Substitutions in an antibody Fv against holo-[acyl-carrier-protein] synthase

The target is holo-[acyl-carrier-protein] synthase from Nitrospirales, possibly a single domain of it: MIIGIGIDLVRIDRLQAIATRWEDRFLARVYTCAERDECFARATPFPALAGRFALKEAMFKALGTGWNSGISWVEVEVFTDGTGKPMIRTSGKVHELLDSKKASTIHVTASHDGDYAIGQVILTKDDCEK

The starting Fv, numbered sequentially along each chain: VH: QVQLQQSGADLVRPGASVKLSCTASGFNIRRKFIHWVKQRPEQGLEWIGRIMAAFGDIKYAPKFQDKATLTADTSSNTAYLQLSSLTSEDTAVYYCGRNDESISWGQGTTLTVSS VL: DIVMTQSQKLMSTSVGDRVSITCKASQIVGDDVAWYQQKPGQSPKPLIYLASKRQTGVPDRFTGSGSGTDFTLTINNVQSDDLADYFCLQRFDPPYTFGAGTKLELK

All structures and binding effects here come from computation, not from measurement.

The first mutant has valine in place of heavy Ile29, serine in place of heavy Asp100 and isoleucine in place of light Val29; its predicted classification is affinity-reducing. Neither position 29 holds a steady contact before or after, and heavy position 100 only grazes target Asp24. Heavy Asp57 loses its packing against target Thr20, but no single substitution can be blamed. The starting design remains the incumbent, the best so far.

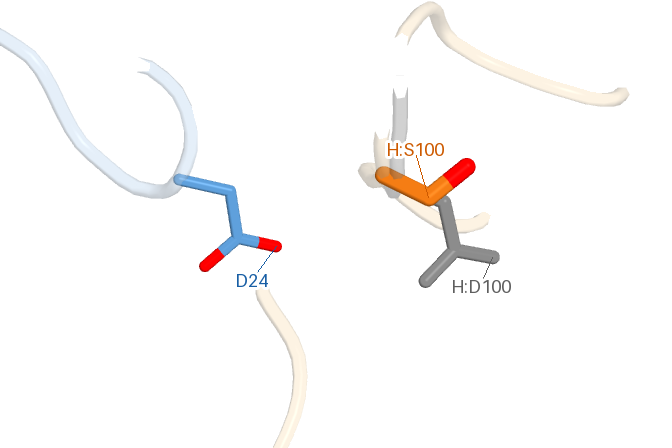
Serine in place of heavy Asp100 near target Asp24, with the old side chain gray, the new one orange and the target blue. Dashes in these pictures mark polar contacts in a single prediction; the text goes by what most predictions agree on, which may be fewer bonds.

Serine in place of heavy Arg50, leucine in place of heavy Asn99 and leucine in place of light Phe92 are predicted to render the binder far less potent than the incumbent. Originally, Arg50 forms a salt bridge with target Glu23 and hydrogen-bonds to the target Thr20 backbone. Asn99 hydrogen-bonds to target Glu23 and Asp24, and Phe92 lies against target Trp22. The mutant cannot be placed reliably, perhaps because it disturbs so many contacts together.

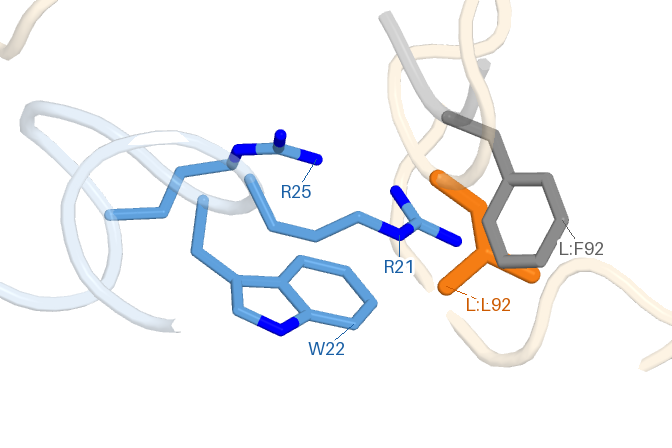
Leucine in place of light Phe92, with target Arg21, Trp22 and Arg25.

Given aspartate in place of heavy Asn99, threonine in place of heavy Asp100 and asparagine in place of light Pro94, binding is expected to be essentially unaltered. Position 99 gives up its hydrogen bonds and brings a negative charge close to target Glu23, while the other two positions make little contact either way. New packing, of heavy Phe55 against target Ala19 and light Arg91 against target Arg25, may compensate.

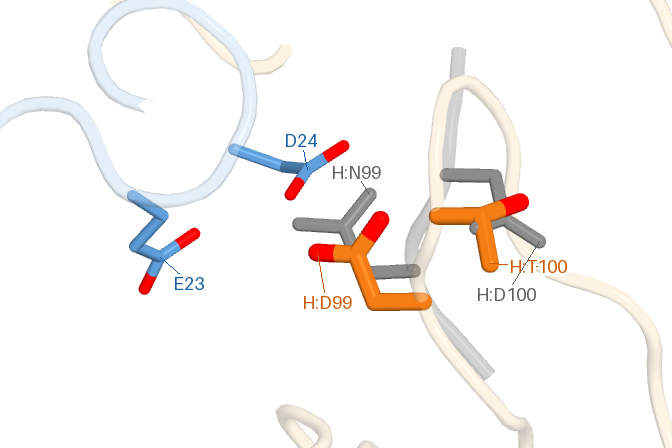
Aspartate in place of heavy Asn99 and threonine in place of heavy Asp100, with target Glu23 and Asp24.

With leucine in place of heavy Arg31 and tryptophan in place of heavy Ala54, predicted affinity decreases sharply. The original residues, in CDR-H1 and CDR-H2 respectively, both rest against target Phe40, and the mutant yields no trustworthy complex. Tryptophan may be too bulky for alanine's space, although its effect cannot be separated from the leucine's.

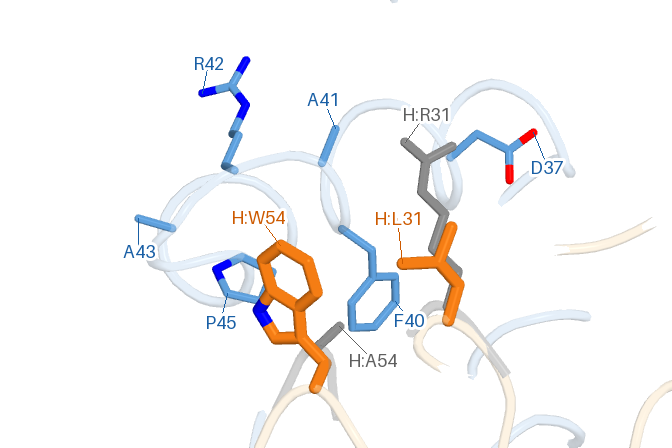
Tryptophan in place of heavy Ala54 and leucine in place of heavy Arg31, around target Phe40 and Pro45.

Given only valine in place of heavy Ala54, modelled binding stays level. Valine keeps the contact with target Phe40 and reaches target Pro45, so this nonpolar patch appears to accept a modestly larger side chain. Losses elsewhere may offset that contact: heavy Arg30 no longer hydrogen-bonds to the target Arg42 backbone, nor heavy Asn99 to target Asp24. The incumbent stands.

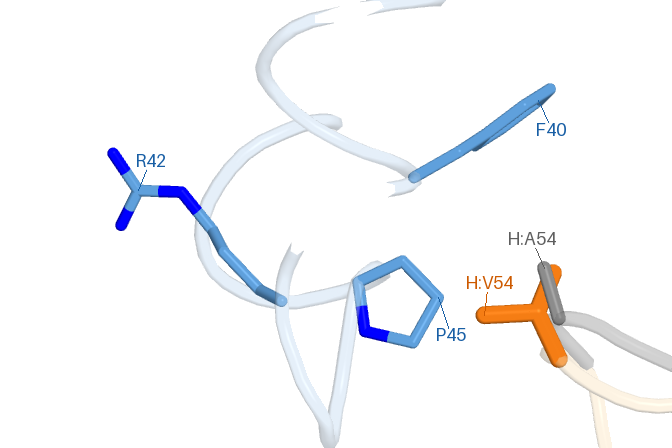
Valine in place of heavy Ala54, with target Phe40, Arg42 and Pro45.

In predicted binding, lysine in place of heavy Asn99 with phenylalanine in place of light Asp32 makes the binder far inferior to the incumbent. The pair removes the amide that hydrogen-bonds to target Glu23 and Asp24, and the CDR-L1 carboxylate that pairs with target Arg25. Both newcomers are larger and could crowd these polar sites, but there is no dependable structure to show it.

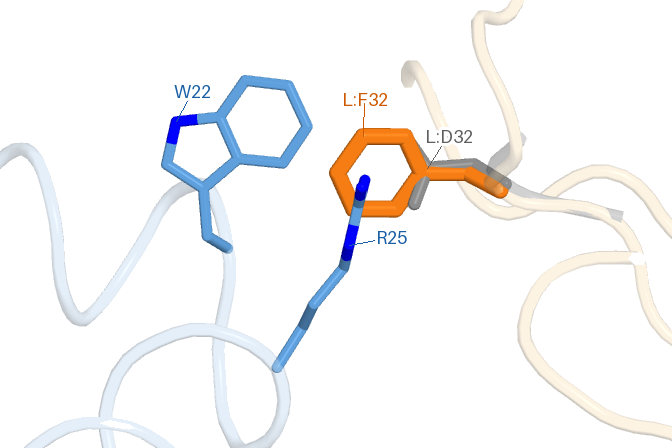
Phenylalanine in place of light Asp32, overlaid on the earlier design's pose beside target Trp22 and Arg25.

The next mutant carries leucine in place of heavy Asp57; its computed classification is strongly affinity-reducing. The CDR-H2 aspartate sits against target Thr20, and with leucine the binding geometry becomes uncertain. That modest contact hardly explains so large an effect, though the position may need aspartate's polarity or compact shape.

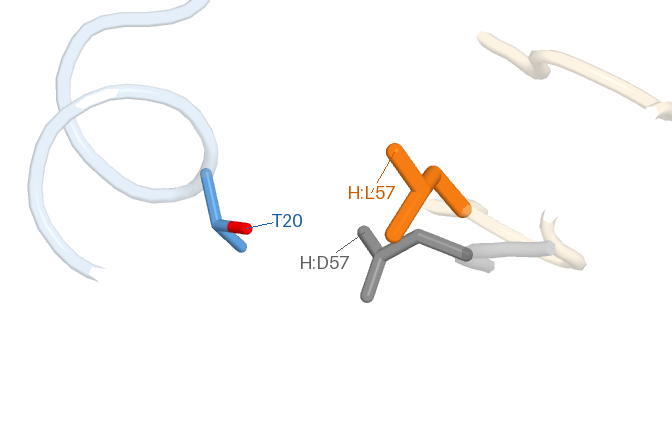
Leucine in place of heavy Asp57, with target Thr20.

Lysine in place of light Arg91 is predicted to leave the binder about as potent as the incumbent, which is retained. The CDR-L3 arginine forms a salt bridge with target Glu23, whereas lysine finds no lasting partner. The bridge may be dispensable because heavy Arg50 also pairs with that glutamate, and heavy Phe55 meanwhile gains contact with target Ala19.

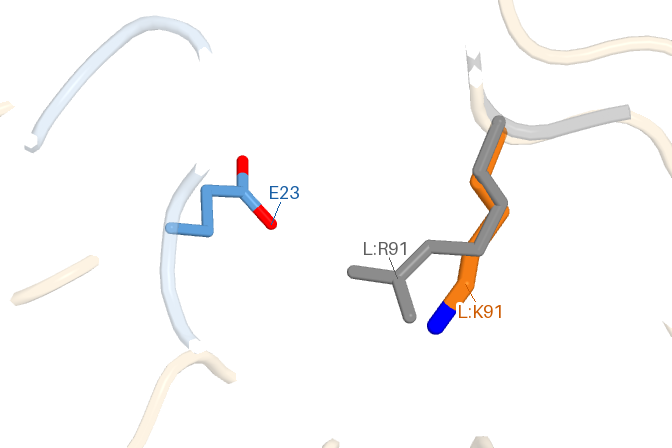
Lysine in place of light Arg91, with target Glu23.

Given asparagine in place of heavy Phe33, binding is expected to be diminished. The CDR-H1 ring lies against target Glu23 and Leu27, while asparagine touches only Glu23, adding a hydrogen bond. Packing also disappears between heavy Met52 and target Phe40, and between heavy Phe55 and target Leu27. The ring probably supports a hydrophobic cluster, and even a new salt bridge from heavy Arg31 to target Asp37 does not make up for it.

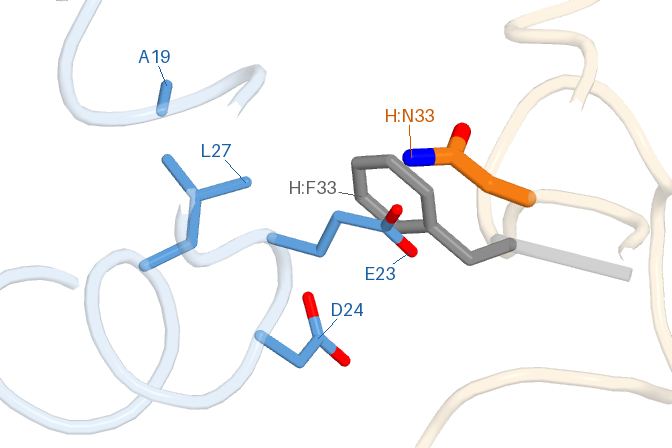
Asparagine in place of heavy Phe33, with target Ala19, Glu23, Asp24 and Leu27.

With glutamate in place of heavy Arg30, arginine in place of heavy Phe55 and glutamate in place of heavy Asp57, computed affinity decreases greatly. In the incumbent, Phe55 nestles among target Leu27, Phe40, Pro45 and Phe46, Arg30 bonds to the target Arg42 backbone, and Asp57 meets target Thr20. No convincing arrangement emerges for the mutant. A charge in that hydrophobic patch is a plausible cause, but the glutamates may contribute too.

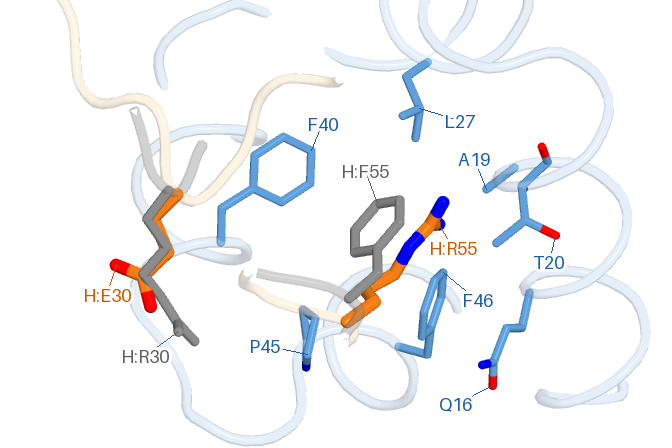
Arginine in place of heavy Phe55 and glutamate in place of heavy Arg30, overlaid on the earlier design's pose with target Leu27, Phe40, Pro45 and Phe46.

Given aspartate in place of light Pro94, predicted binding drops. The CDR-L3 proline only brushes target Arg21, and aspartate forms no stable contact despite its complementary charge. Heavy Phe33 loses target Leu27, and heavy Arg50 loses its bond to the target Thr20 backbone. Proline may help shape the loop, but the earlier mutant with asparagine here held level, so the added charge may be the trouble.

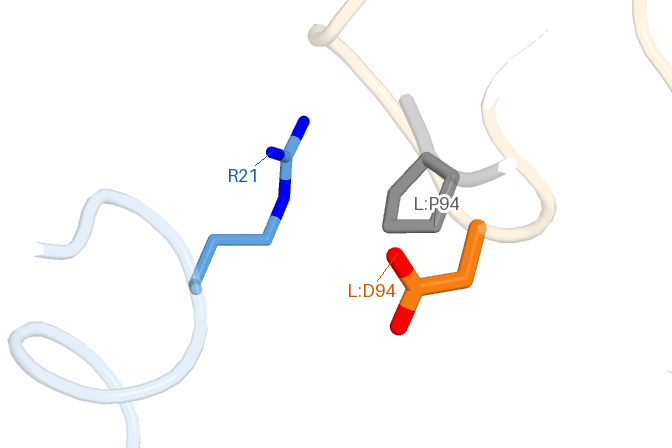
Aspartate in place of light Pro94, with target Arg21.

In modelled binding, valine in place of heavy Ala54 with asparagine in place of light Asp32 makes the binder superior to the incumbent. Valine stays against target Phe40, while asparagine exchanges the salt bridge to target Arg25 for a hydrogen bond. Since valine alone is neutral, the gain appears to need the asparagine, by itself or in partnership. The contacts do not explain why, as hydrogen bonds are lost elsewhere. Both substitutions pass into the new incumbent.

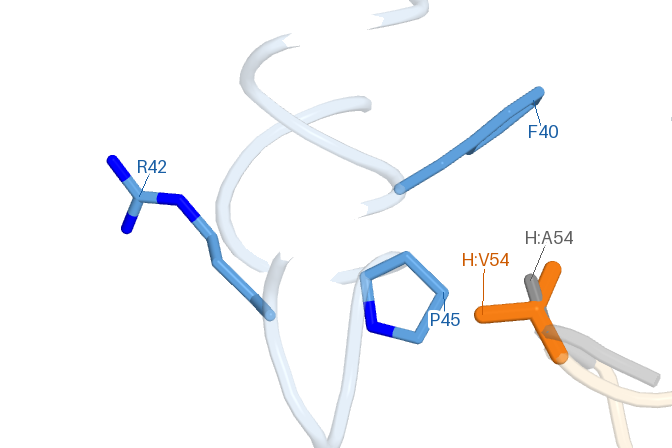
Valine in place of heavy Ala54, beside target Phe40, Arg42 and Pro45.

The next mutant adds valine in place of heavy Ile29, asparagine in place of heavy Arg31 and lysine in place of light Arg91; its predicted classification is affinity-enhancing. Position 29 still has no steady contact, and position 31 keeps target Phe40 while releasing target Ala41. Lysine gives up the arginine's bonds to target Glu23 and Arg25, but also its close approach to the positive charge of Arg25. That relief may help, as may new hydrogen bonds from heavy Arg30 to the backbone of target Phe40 and Arg42. Credit cannot be divided, and all three substitutions are carried forward.

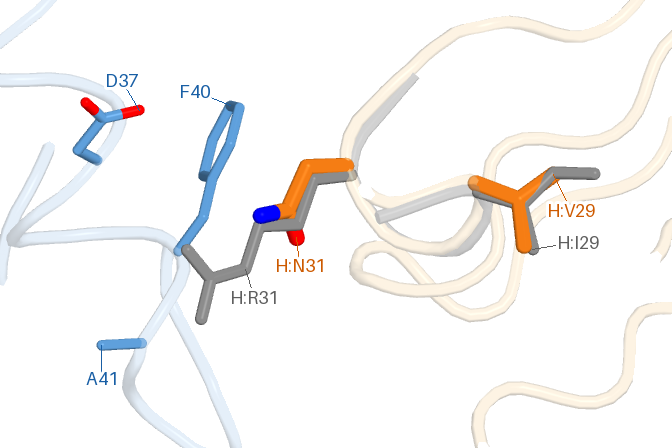
Asparagine in place of heavy Arg31 and valine in place of heavy Ile29, with target Asp37, Phe40 and Ala41.

Glycine in place of heavy Asn99 is predicted to render the binder more potent than the incumbent. This CDR-H3 position loses its hydrogen bond to target Asp24 and now only skims it. However, light Lys91 gains a salt bridge with target Glu23, and light Tyr96 settles against the same residue. Removing the side chain may let these neighbours close around the glutamate. This mutant becomes the incumbent.

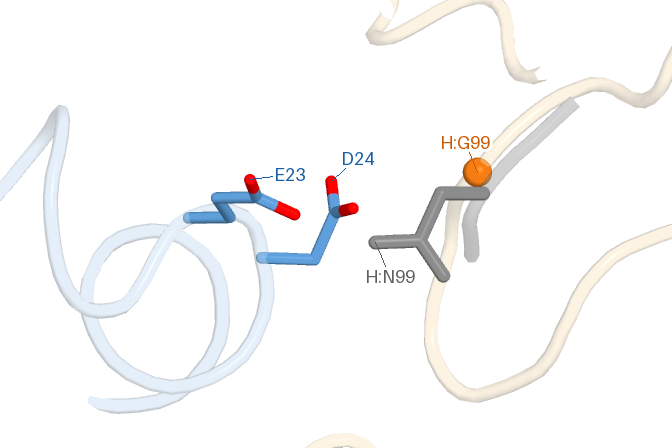
Glycine in place of heavy Asn99, with target Glu23 and Asp24.

Given arginine in place of heavy Asp100, binding is expected to be greatly diminished. The aspartate lies near the like charge of target Asp24, so reversal looks attractive, yet arginine scarcely reaches that residue and forms no salt bridge. Packing is lost between heavy Phe55 and target Ala19, and between light Tyr96 and target Glu23. The long side chain may unsettle the fit, although these changes only partly explain so large a decline. The substitution is not kept.

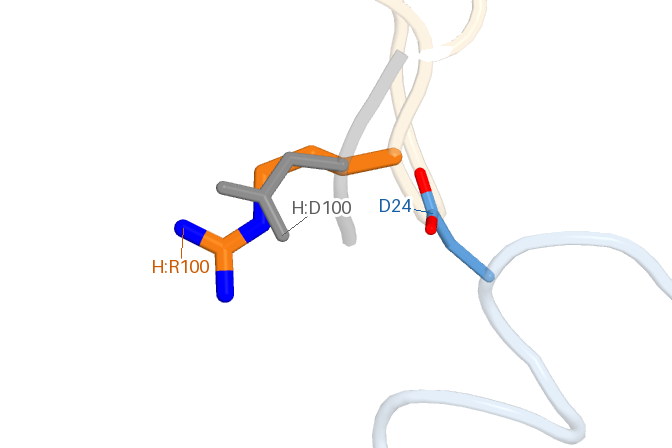
Arginine in place of heavy Asp100, with target Asp24.

The best design overall is therefore the glycine mutant, with heavy Val29, Asn31, Val54 and Gly99 and light Asn32 and Lys91. Its interface is modelled with confidence, and it is predicted to bind far better than the starting Fv.

Its sequence: VH: QVQLQQSGADLVRPGASVKLSCTASGFNVRNKFIHWVKQRPEQGLEWIGRIMAVFGDIKYAPKFQDKATLTADTSSNTAYLQLSSLTSEDTAVYYCGRGDESISWGQGTTLTVSS VL: DIVMTQSQKLMSTSVGDRVSITCKASQIVGDNVAWYQQKPGQSPKPLIYLASKRQTGVPDRFTGSGSGTDFTLTINNVQSDDLADYFCLQKFDPPYTFGAGTKLELK

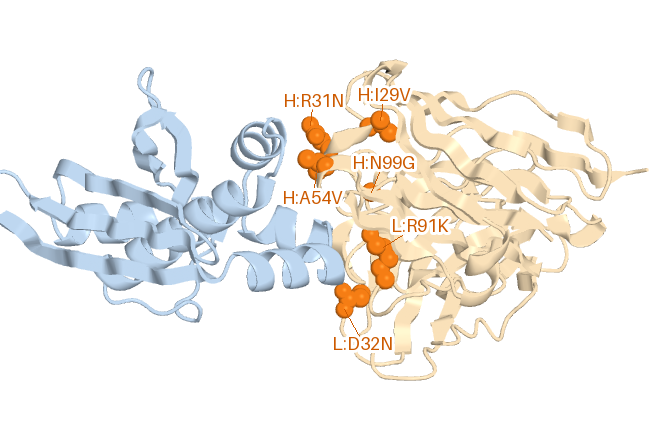
The whole final complex, with the target pale blue, the binder pale orange and the side chains that differ from the start as orange spheres.

The predictions favor a binder that covers the target's hydrophobic patch at Leu27, Phe40, Pro45 and Phe46, using aromatic rings at heavy 33 and 55, methionine at heavy 52 and a small nonpolar residue at heavy 54. They also favor surrounding target Glu23 with positive charges at heavy 50 and light 91 and a hydrogen-bonding tyrosine at light 96, with glycine at heavy 99 apparently leaving them room. Around these, light Asp93 pairs with target Arg21, light Phe92 covers target Trp22, light Asp31 and a neutral Asn32 engage target Arg25, and heavy Arg30 holds the target backbone.

Single substitutions argue against asparagine at heavy 33, leucine at heavy 57, arginine at heavy 100 and aspartate at light 94. Combined ones suggest, less firmly, avoiding large side chains at heavy 54, heavy 99 and light 32, and a charge at heavy 55. The predictions favor preserving the existing packing over adding a charge merely because an opposite one lies nearby.